# Shaping a minibinder against an ArpU family regulator

The target was an ArpU family transcriptional regulator from Weissella, or possibly one domain of it.

Target sequence: MRLQGGDAVGFLYTKELDEVATRAKVREFFEDDFPRLQQQAHIDYVSIKSPVISGMPGGGHYGNATDDKYSMHTQAKMYLAAINEAFEGLRQPYRHFMELRYYKQLTWEQISDRTPYSERQGQNIINEAFIMFAFAFADTLELRVFK

The binder began as a helical miniprotein of 69 residues: SEEERAFLYSVLENEATDLIERLIEEGLRDEAQKEQEILNGIANKGRQDEESIEALEELVEAIEEALEQ

Modelled complex:
């Protein structure tokens, strides 16, 4: 028996994927977080290698700017490597479209000029790829949304 | 060697991709779609062995012939 919206019966039923919400979360990740990760991974290597030496406290502050940059740089590189690994696991043409859209940052018109797919077909391919990516990336960051 | 096969595979895959784009530029979108489906099938086998390289070589030749029409 299935109960709407609230499976309060405590069964260990598998939850159904909310595809609309999952695609929205993956799209937001690639539109907002992915560019931020790319920027954080490009920080100056010299400034990261300098150890943080703080004998001049600003009163109660922990984690100075150099430590924060190093931690964010390392985290961004870890996320970018995991994203790349998830892309490697995508079947074609889904991998190619995700690369064109988010690594090369092509518009839908540009993609349709370079591939034998219409803009609508390309959008459908990307929407399917979002679901595939969410599952491939789940060990790194949970982008799947369940009903 | 495996490194030489992986390199050749990559070169042929890129060449096929470029030729498919060329088909589109020539207005041969239906042909480009057929060749793209073949390329996708080769890539989705996930192997860079001699058989896959031969399939890519045949694909490249087929696209080159289509462009000469």
């Amino acid at each position: 028996m299935r109960l709407q919206g609230g499976d309060a019966v405590g069964f260990l039923y598998t939850k159904e994927l909310d595809e609309v919400a999952t695609r929205a979360k993956v799209r937001e990740f690639f539109e907002d977080d992915f560019p931020r990760l790319q920027q954080q991974a490009h920080i100056d290597y010299v400034s990261i290698k300098s150890p943080v030496i703080s004998g001049m406290p600003g009163g109660g502050h922990y984690g100075n700017a150099t430590d924060d940059k190093y931690s964010m740089h390392t985290q961004a590189k870890m996320y970018l490597a995991a994203i790349n690994e998830a892309f490697e696991g995508l079947r074609q043409p889904y991998r190619h479209f995700m690369e064109l859209r988010y690594y090369k940052q092509l518009t839908w018109e540009q993609i349709s000029d370079r591939t034998p797919y219409s803009e609508r077909q390309g959008q459908n391919i990307i929407n399917e790829a979002f679901i595939m990516f969410a599952f491939a990336f789940a060990d790194t960051l949970e982008l799947r949304v369940f009903k | 060697s495996e490194e030489e096969r992986a390199f050749l595979y990559s070169v042929l895959e890129n060449e096929a991709t470029d030729l498919i784009e060329r088909l589109i530029e020539e207005g041969l979108r239906d042909e480009a779609q057929k060749e793209q489906e073949i390329l996708n099938g080769i890539a989705n086998k996930g192997r860079q062995d001699e058989e896959s390289i031969e399939a890519l070589e045949e694909l490249v030749e087929a696209i080159e012939e289509a462009l000469e029409q």

The site on the target combined loop residues Arg91, Gln92, Pro93 and Thr115 through Ser118 with helical residues Arg95, His96 and Ser112 through Arg114. Every structure and outcome here was computed, and none was confirmed by experiment. Each trial modified the working design, the best so far, and was judged against it.

## 1. Ile24Val

We began in the binder's first helix, where Ile24 rested against the target's Arg114, Thr115 and Pro116. The variant was predicted to bind far more tightly and became the working design.

Valine kept those partners. Elsewhere, the binder's Glu13, Asn14 and Thr17 reached the target's Gln92, Arg95 and His96, respectively, while Asn40 and Asn44 gave up some contacts. The smaller side chain probably let the first helix settle closer.

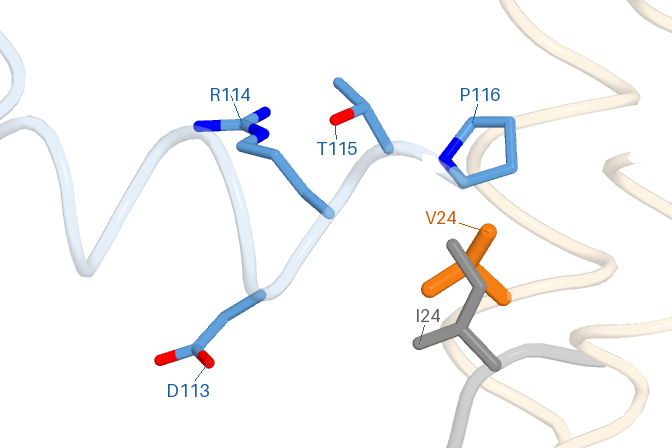
Ile24Val beside Arg114, Thr115 and Pro116, with the old side chain gray, the new one orange and target residues blue. Throughout, dashed lines are the polar contacts of just the one model drawn; the discussion ignores those that don't recur across predictions.

## 2. Val24Leu and Ala43Leu

Val24 lay against the target's Arg114 through Pro116, while Ala43, in the second helix, grazed Arg91 and Gln92. Predicted affinity fell sharply.

Leu24 kept valine's partners and Leu43 leaned on Gln92, but the binder's Glu13 and Asn14 lost hold of Arg95. Added bulk at either position may have displaced the first helix.

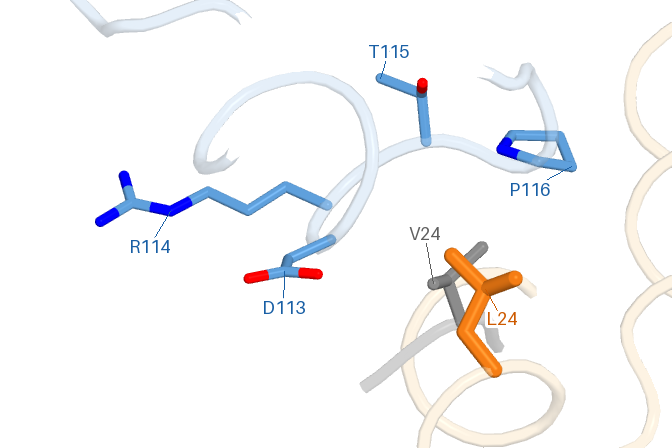
Val24Leu near target residues Asp113 through Pro116.

## 3. Glu21Asp and Arg29Tyr

Glu21 hydrogen-bonded to the target's His96 and formed a salt bridge with Arg114. Arg29 touched Pro116 and hydrogen-bonded to the backbone of Ser112, Thr115 and Tyr117. The pair was predicted to destabilize the complex severely.

No reliable binding arrangement emerged. Aspartate has less reach, and tyrosine cannot reproduce arginine's fan of hydrogen-bond donors, so either could have contributed.

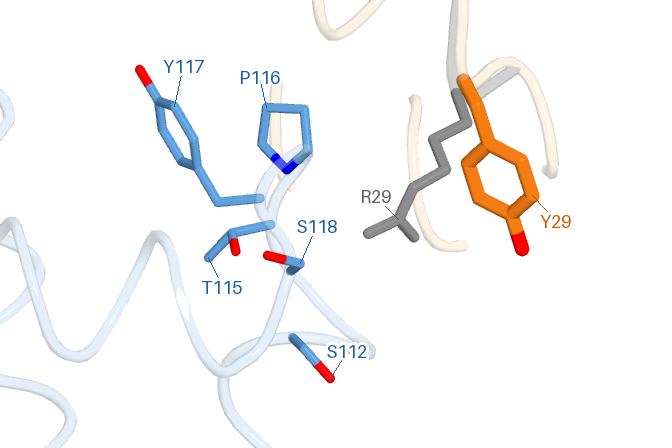
Arg29Tyr overlaid on the earlier pose, near Ser112 and Thr115 through Ser118.

## 4. Glu13Gln and Leu39Ser

Glu13 touched the target's Gln92 and paired with the positive Arg95, while Leu39 only brushed Gln92. This variant was predicted to bind more weakly.

Neither replacement held a lasting contact, and the binder's Asn14, Thr17 and Glu21 lost interactions too. Removing the charge at 13 plausibly loosened the first helix, though Ser39 was not tested separately.

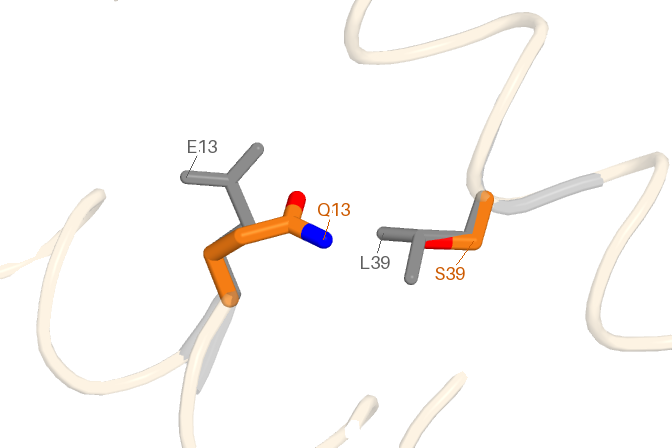
Glu13Gln and Leu39Ser, with no target residue close enough to draw.

## 5. Ile20Asn, Leu39Phe and Asn40His

Ile20 sat against the target's Pro116, Leu39 skimmed Gln92, and Asn40 touched Pro93 while hydrogen-bonding to Tyr117. Together, the changes were predicted to diminish binding greatly.

Asn20 scarcely reached Pro116, and Phe39 found no stable partner. His40 met Gln92 and Pro93 without the Tyr117 bond, and the binder's links to Arg95 disappeared. Losing both nonpolar cover and polar anchors probably hurt.

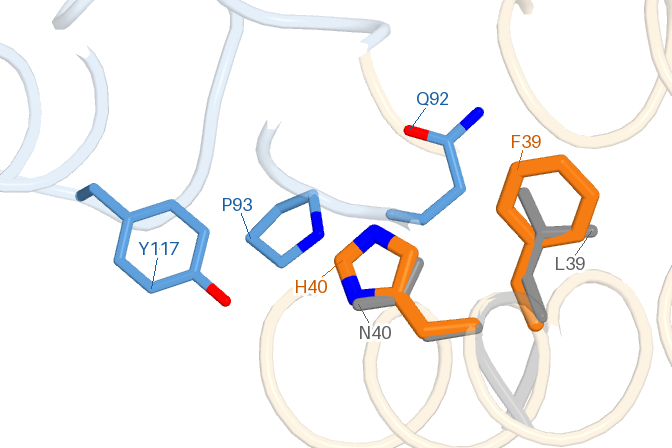
Asn40His and Leu39Phe near Gln92, Pro93 and Tyr117.

## 6. Glu21Arg, Val24Ile and Ala32Ile

Glu21 engaged the target's His96 and Arg114, Val24 met Arg114 through Pro116, and Ala32 touched Pro116. Predicted affinity dropped steeply.

The binder's placement became uncertain. Isoleucine at 24 had already fared worse than valine, and the other changes may have added repulsion from Arg114 and crowding at Pro116.

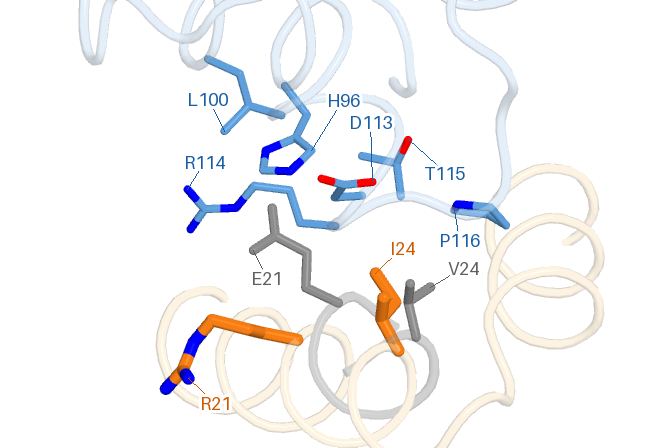
Val24Ile and Glu21Arg overlaid on the earlier pose, near His96 and Arg114 through Pro116.

## 7. Thr17Asn, Glu21Trp and Arg29Met

Thr17 touched the target's His96, Glu21 linked His96 and Arg114, and Arg29 gripped the backbone around Pro116. The resulting binder was predicted to bind far more weakly.

It had no dependable position on the target. Tryptophan cannot form a salt bridge and methionine's side chain donates no hydrogen bonds, which suggested lost anchoring, although no single change could be blamed.

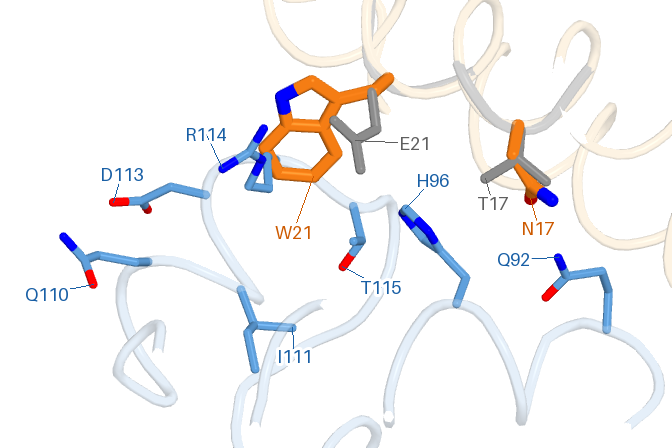
Glu21Trp and Thr17Asn overlaid on the earlier pose, near Gln92, His96 and Arg114.

## 8. Glu13Met, Glu21Leu and Gln36Glu

Glu13 and Glu21 paired with the target's Arg95 and Arg114, respectively, and Gln36 lay across Pro116 and Tyr117. These changes were predicted to destabilize the complex greatly.

The modelled docking was unreliable. Likely liabilities included removing the acids that faced those arginines and placing a charge against a largely nonpolar patch.

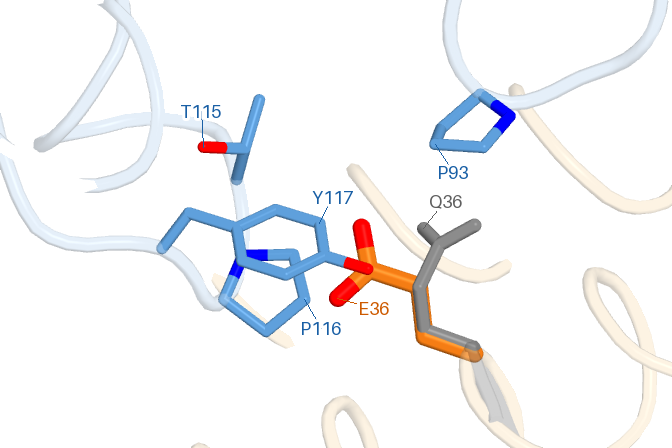
Gln36Glu overlaid on the earlier pose, near Pro93, Pro116 and Tyr117.

## 9. Glu13Asp, Ile20Thr and Asn40His

Glu13 contacted the target's Gln92 and Arg95, Ile20 covered Pro116, and Asn40 met Pro93 and Tyr117. Predicted affinity fell.

Asp13 and Thr20 made no persistent contacts, His40 again lacked the Tyr117 bond, and the binder's Glu21 lost its salt bridge. Aspartate kept the charge at 13 but was perhaps too short to use it.

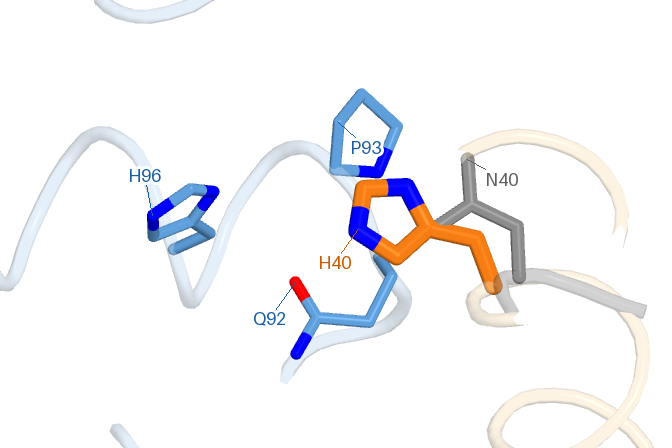
Asn40His near Gln92, Pro93 and His96.

## 10. Leu12Asn, Asn14Arg and Glu35Tyr

Asn14 hydrogen-bonded to the target's Arg95, whereas Leu12 and Glu35 had no regular partner there. The combination was predicted to boost binding and became the working design.

Arg14 formed a salt bridge with the target's Glu99, despite approaching the like-charged Arg95. Asn12 and Tyr35 stayed unengaged. The new charge pair was a plausible explanation, but no variant isolated it.

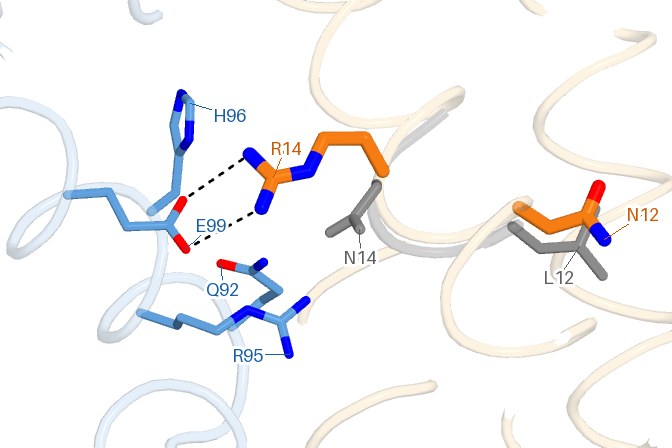
Asn14Arg and Leu12Asn near Gln92, Arg95, His96 and Glu99.

## 11. Val24Phe

Val24 still nestled against the target's Arg114, Thr115 and Pro116. With phenylalanine there, the design was predicted to bind much more weakly.

No convincing complex emerged. Every larger residue tried here had fared worse than valine, suggesting too little room for an aromatic ring.

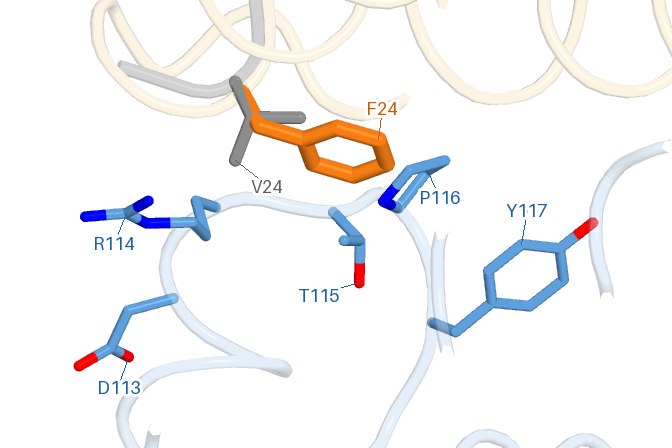
Val24Phe overlaid on the earlier pose, near Asp113 through Tyr117.

## 12. Glu21Asp

Glu21 hydrogen-bonded to the target's His96 and lay alongside Arg114. Shortening it was predicted to diminish binding.

Asp21 kept the hydrogen bond and pressed against His96, but lost Arg114. Since the charge was unchanged, glutamate's extra methylene probably mattered for spanning both partners.

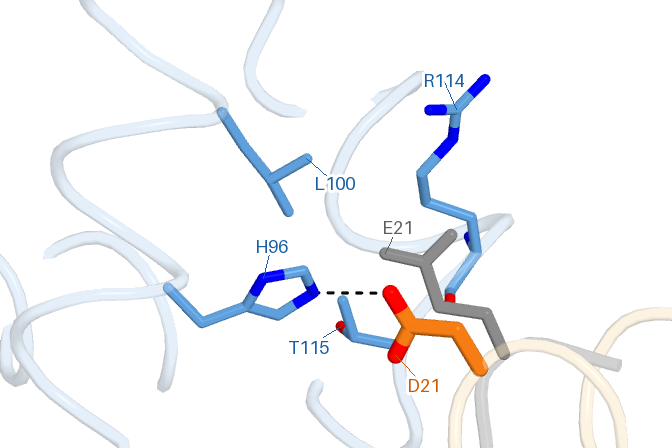
Glu21Asp near His96, Leu100, Arg114 and Thr115.

## 13. Ile20Leu, Glu21Ala and Asn40Gln

Ile20 touched the target's Pro116, Glu21 spanned His96 and Arg114, and Asn40 met Pro93 and bonded to Tyr117. There was a large fall in predicted affinity.

The binder could not be placed with confidence. Alanine removed the reach and charge at 21, and even the conservative neighboring changes may have disturbed the fit.

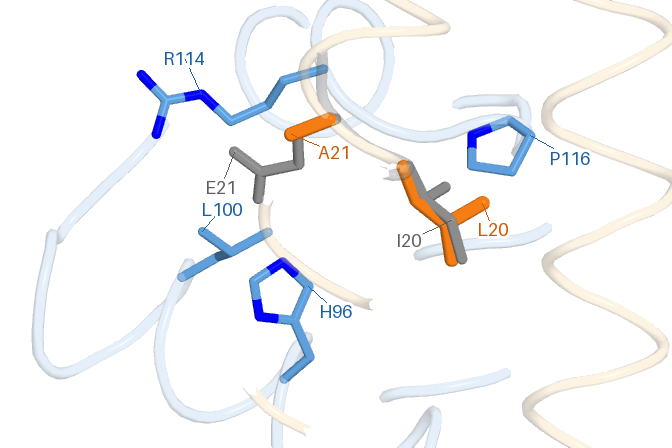
Glu21Ala and Ile20Leu overlaid on the earlier pose, near His96, Arg114 and Pro116.

## 14. Glu13Arg, Glu21Asp and Ala32Glu

Glu13 paired with the target's Arg95, Glu21 reached His96 and Arg114, and Ala32 abutted Pro116. This set was predicted to destabilize the complex severely.

The binding geometry was left unresolved. Asp21 alone had cost less, so repulsion between Arg13 and Arg95, or a bulky acid against Pro116, probably deepened the loss.

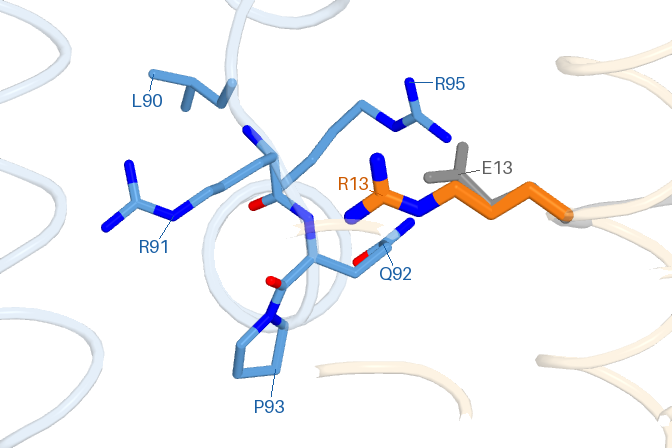
Glu13Arg overlaid on the earlier pose, near Arg91, Gln92 and Arg95.

## 15. Thr17Leu and Ala43Ser

Thr17 rested on the target's His96, and Ala43 on Gln92. The variant was predicted to bind more tightly and became the working design.

Leu17 stayed against His96, while Ser43 added a hydrogen bond to the Gln92 backbone. The binder's Asn44 gained contact with Arg91, though Glu21 lost its His96 bond. Better cover of the histidine ring, the new hydrogen bond, or both could have helped.

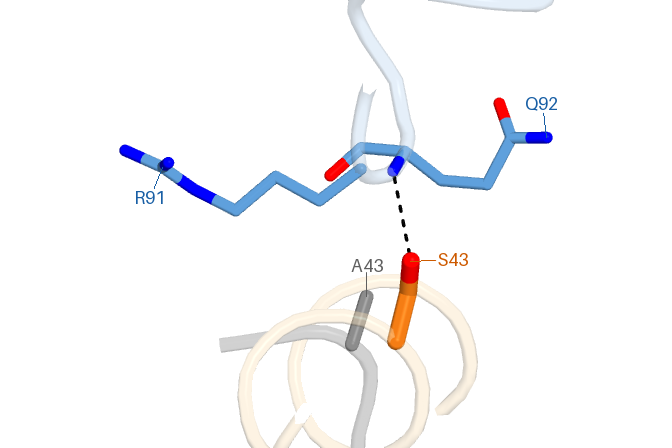
Ala43Ser beside Arg91 and Gln92.

## 16. Ser10Asp

Ser10, in the first helix, had no consistent contact with the target. Predicted affinity was essentially unchanged, and the working design kept serine.

Aspartate also found no partner, so its charge was presumably too distant to matter.

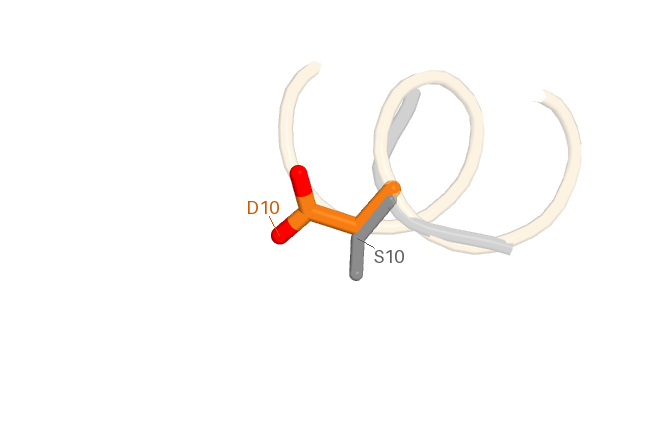
Ser10Asp, with no target residue close enough to draw.

## 17. Arg29His

Arg29 lay against the target's Pro116 and hydrogen-bonded to the backbone of Ser112 and Tyr117. The change was predicted to diminish binding drastically.

No trustworthy arrangement remained. Like tyrosine and methionine before it, histidine probably lacked the combination of length and donors needed to bridge those backbone carbonyls.

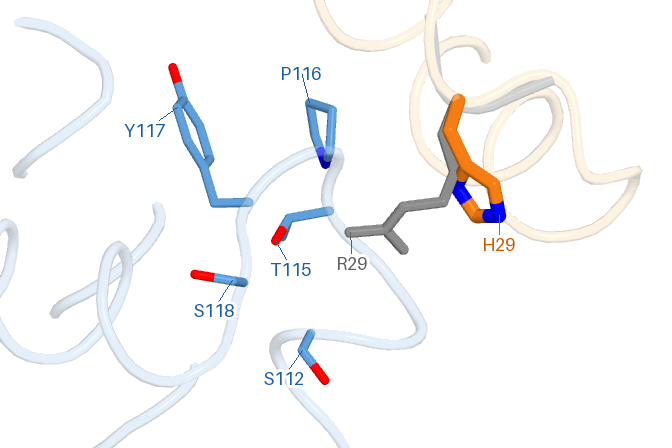
Arg29His overlaid on the earlier pose, near Ser112 and Thr115 through Ser118.

## 18. Ala32Val

Ala32 set its methyl group against the target's Pro116. With valine, predicted affinity plunged.

The binder's location again became uncertain. Together with the isoleucine and glutamate variants, this suggested a gap too narrow for anything much larger than alanine.

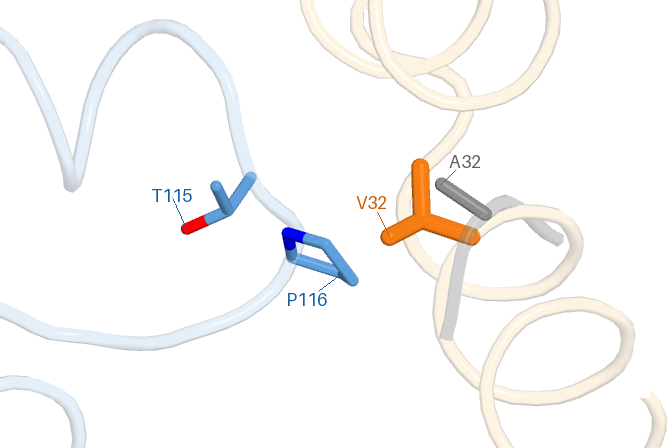
Ala32Val overlaid on the earlier pose, near Thr115 and Pro116.

## What this target wants from a binder

The best design came from trial 15 and carried Leu12Asn, Asn14Arg, Thr17Leu, Ile24Val, Glu35Tyr and Ala43Ser. It had a confidently modelled interface and was predicted to bind far more tightly than the start.

Final sequence: SEEERAFLYSVNEREALDLIERLVEEGLRDEAQKYQEILNGISNKGRQDEESIEALEELVEAIEEALEQ

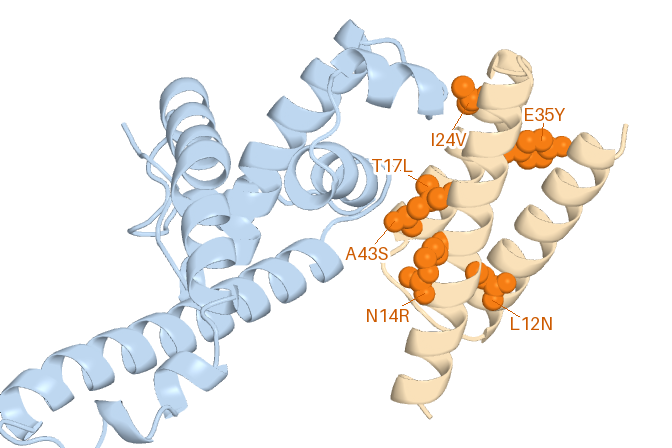
The final complex, with the target pale blue, the binder pale orange and the changed side chains as orange spheres.

The predictions favored a close fit around the target's Pro116, supplied by the binder's Ile20, Val24, Ala32 and Gln36, with small nonpolar side chains at 24 and 32. They also favored long polar anchors: arginine at 29 for the backbone of Ser112 and Tyr117, and glutamates at 21 and 13 for Arg114 and Arg95. Single changes supported the choices at 21, 24, 29 and 32 most directly.

Combined changes gave more tentative support to leucine at 17 against the target's His96, asparagine at 40 for Tyr117, and serine at 43 for the Gln92 backbone, beside Asn44's contact with Arg91. Arg14 was less certain, since its Glu99 bridge was not among the final contacts.

Above all, the predictions favored avoiding extra bulk at 24 and 32, keeping Arg29, and leaving the glutamates at 13 and 21 with their full length and charge.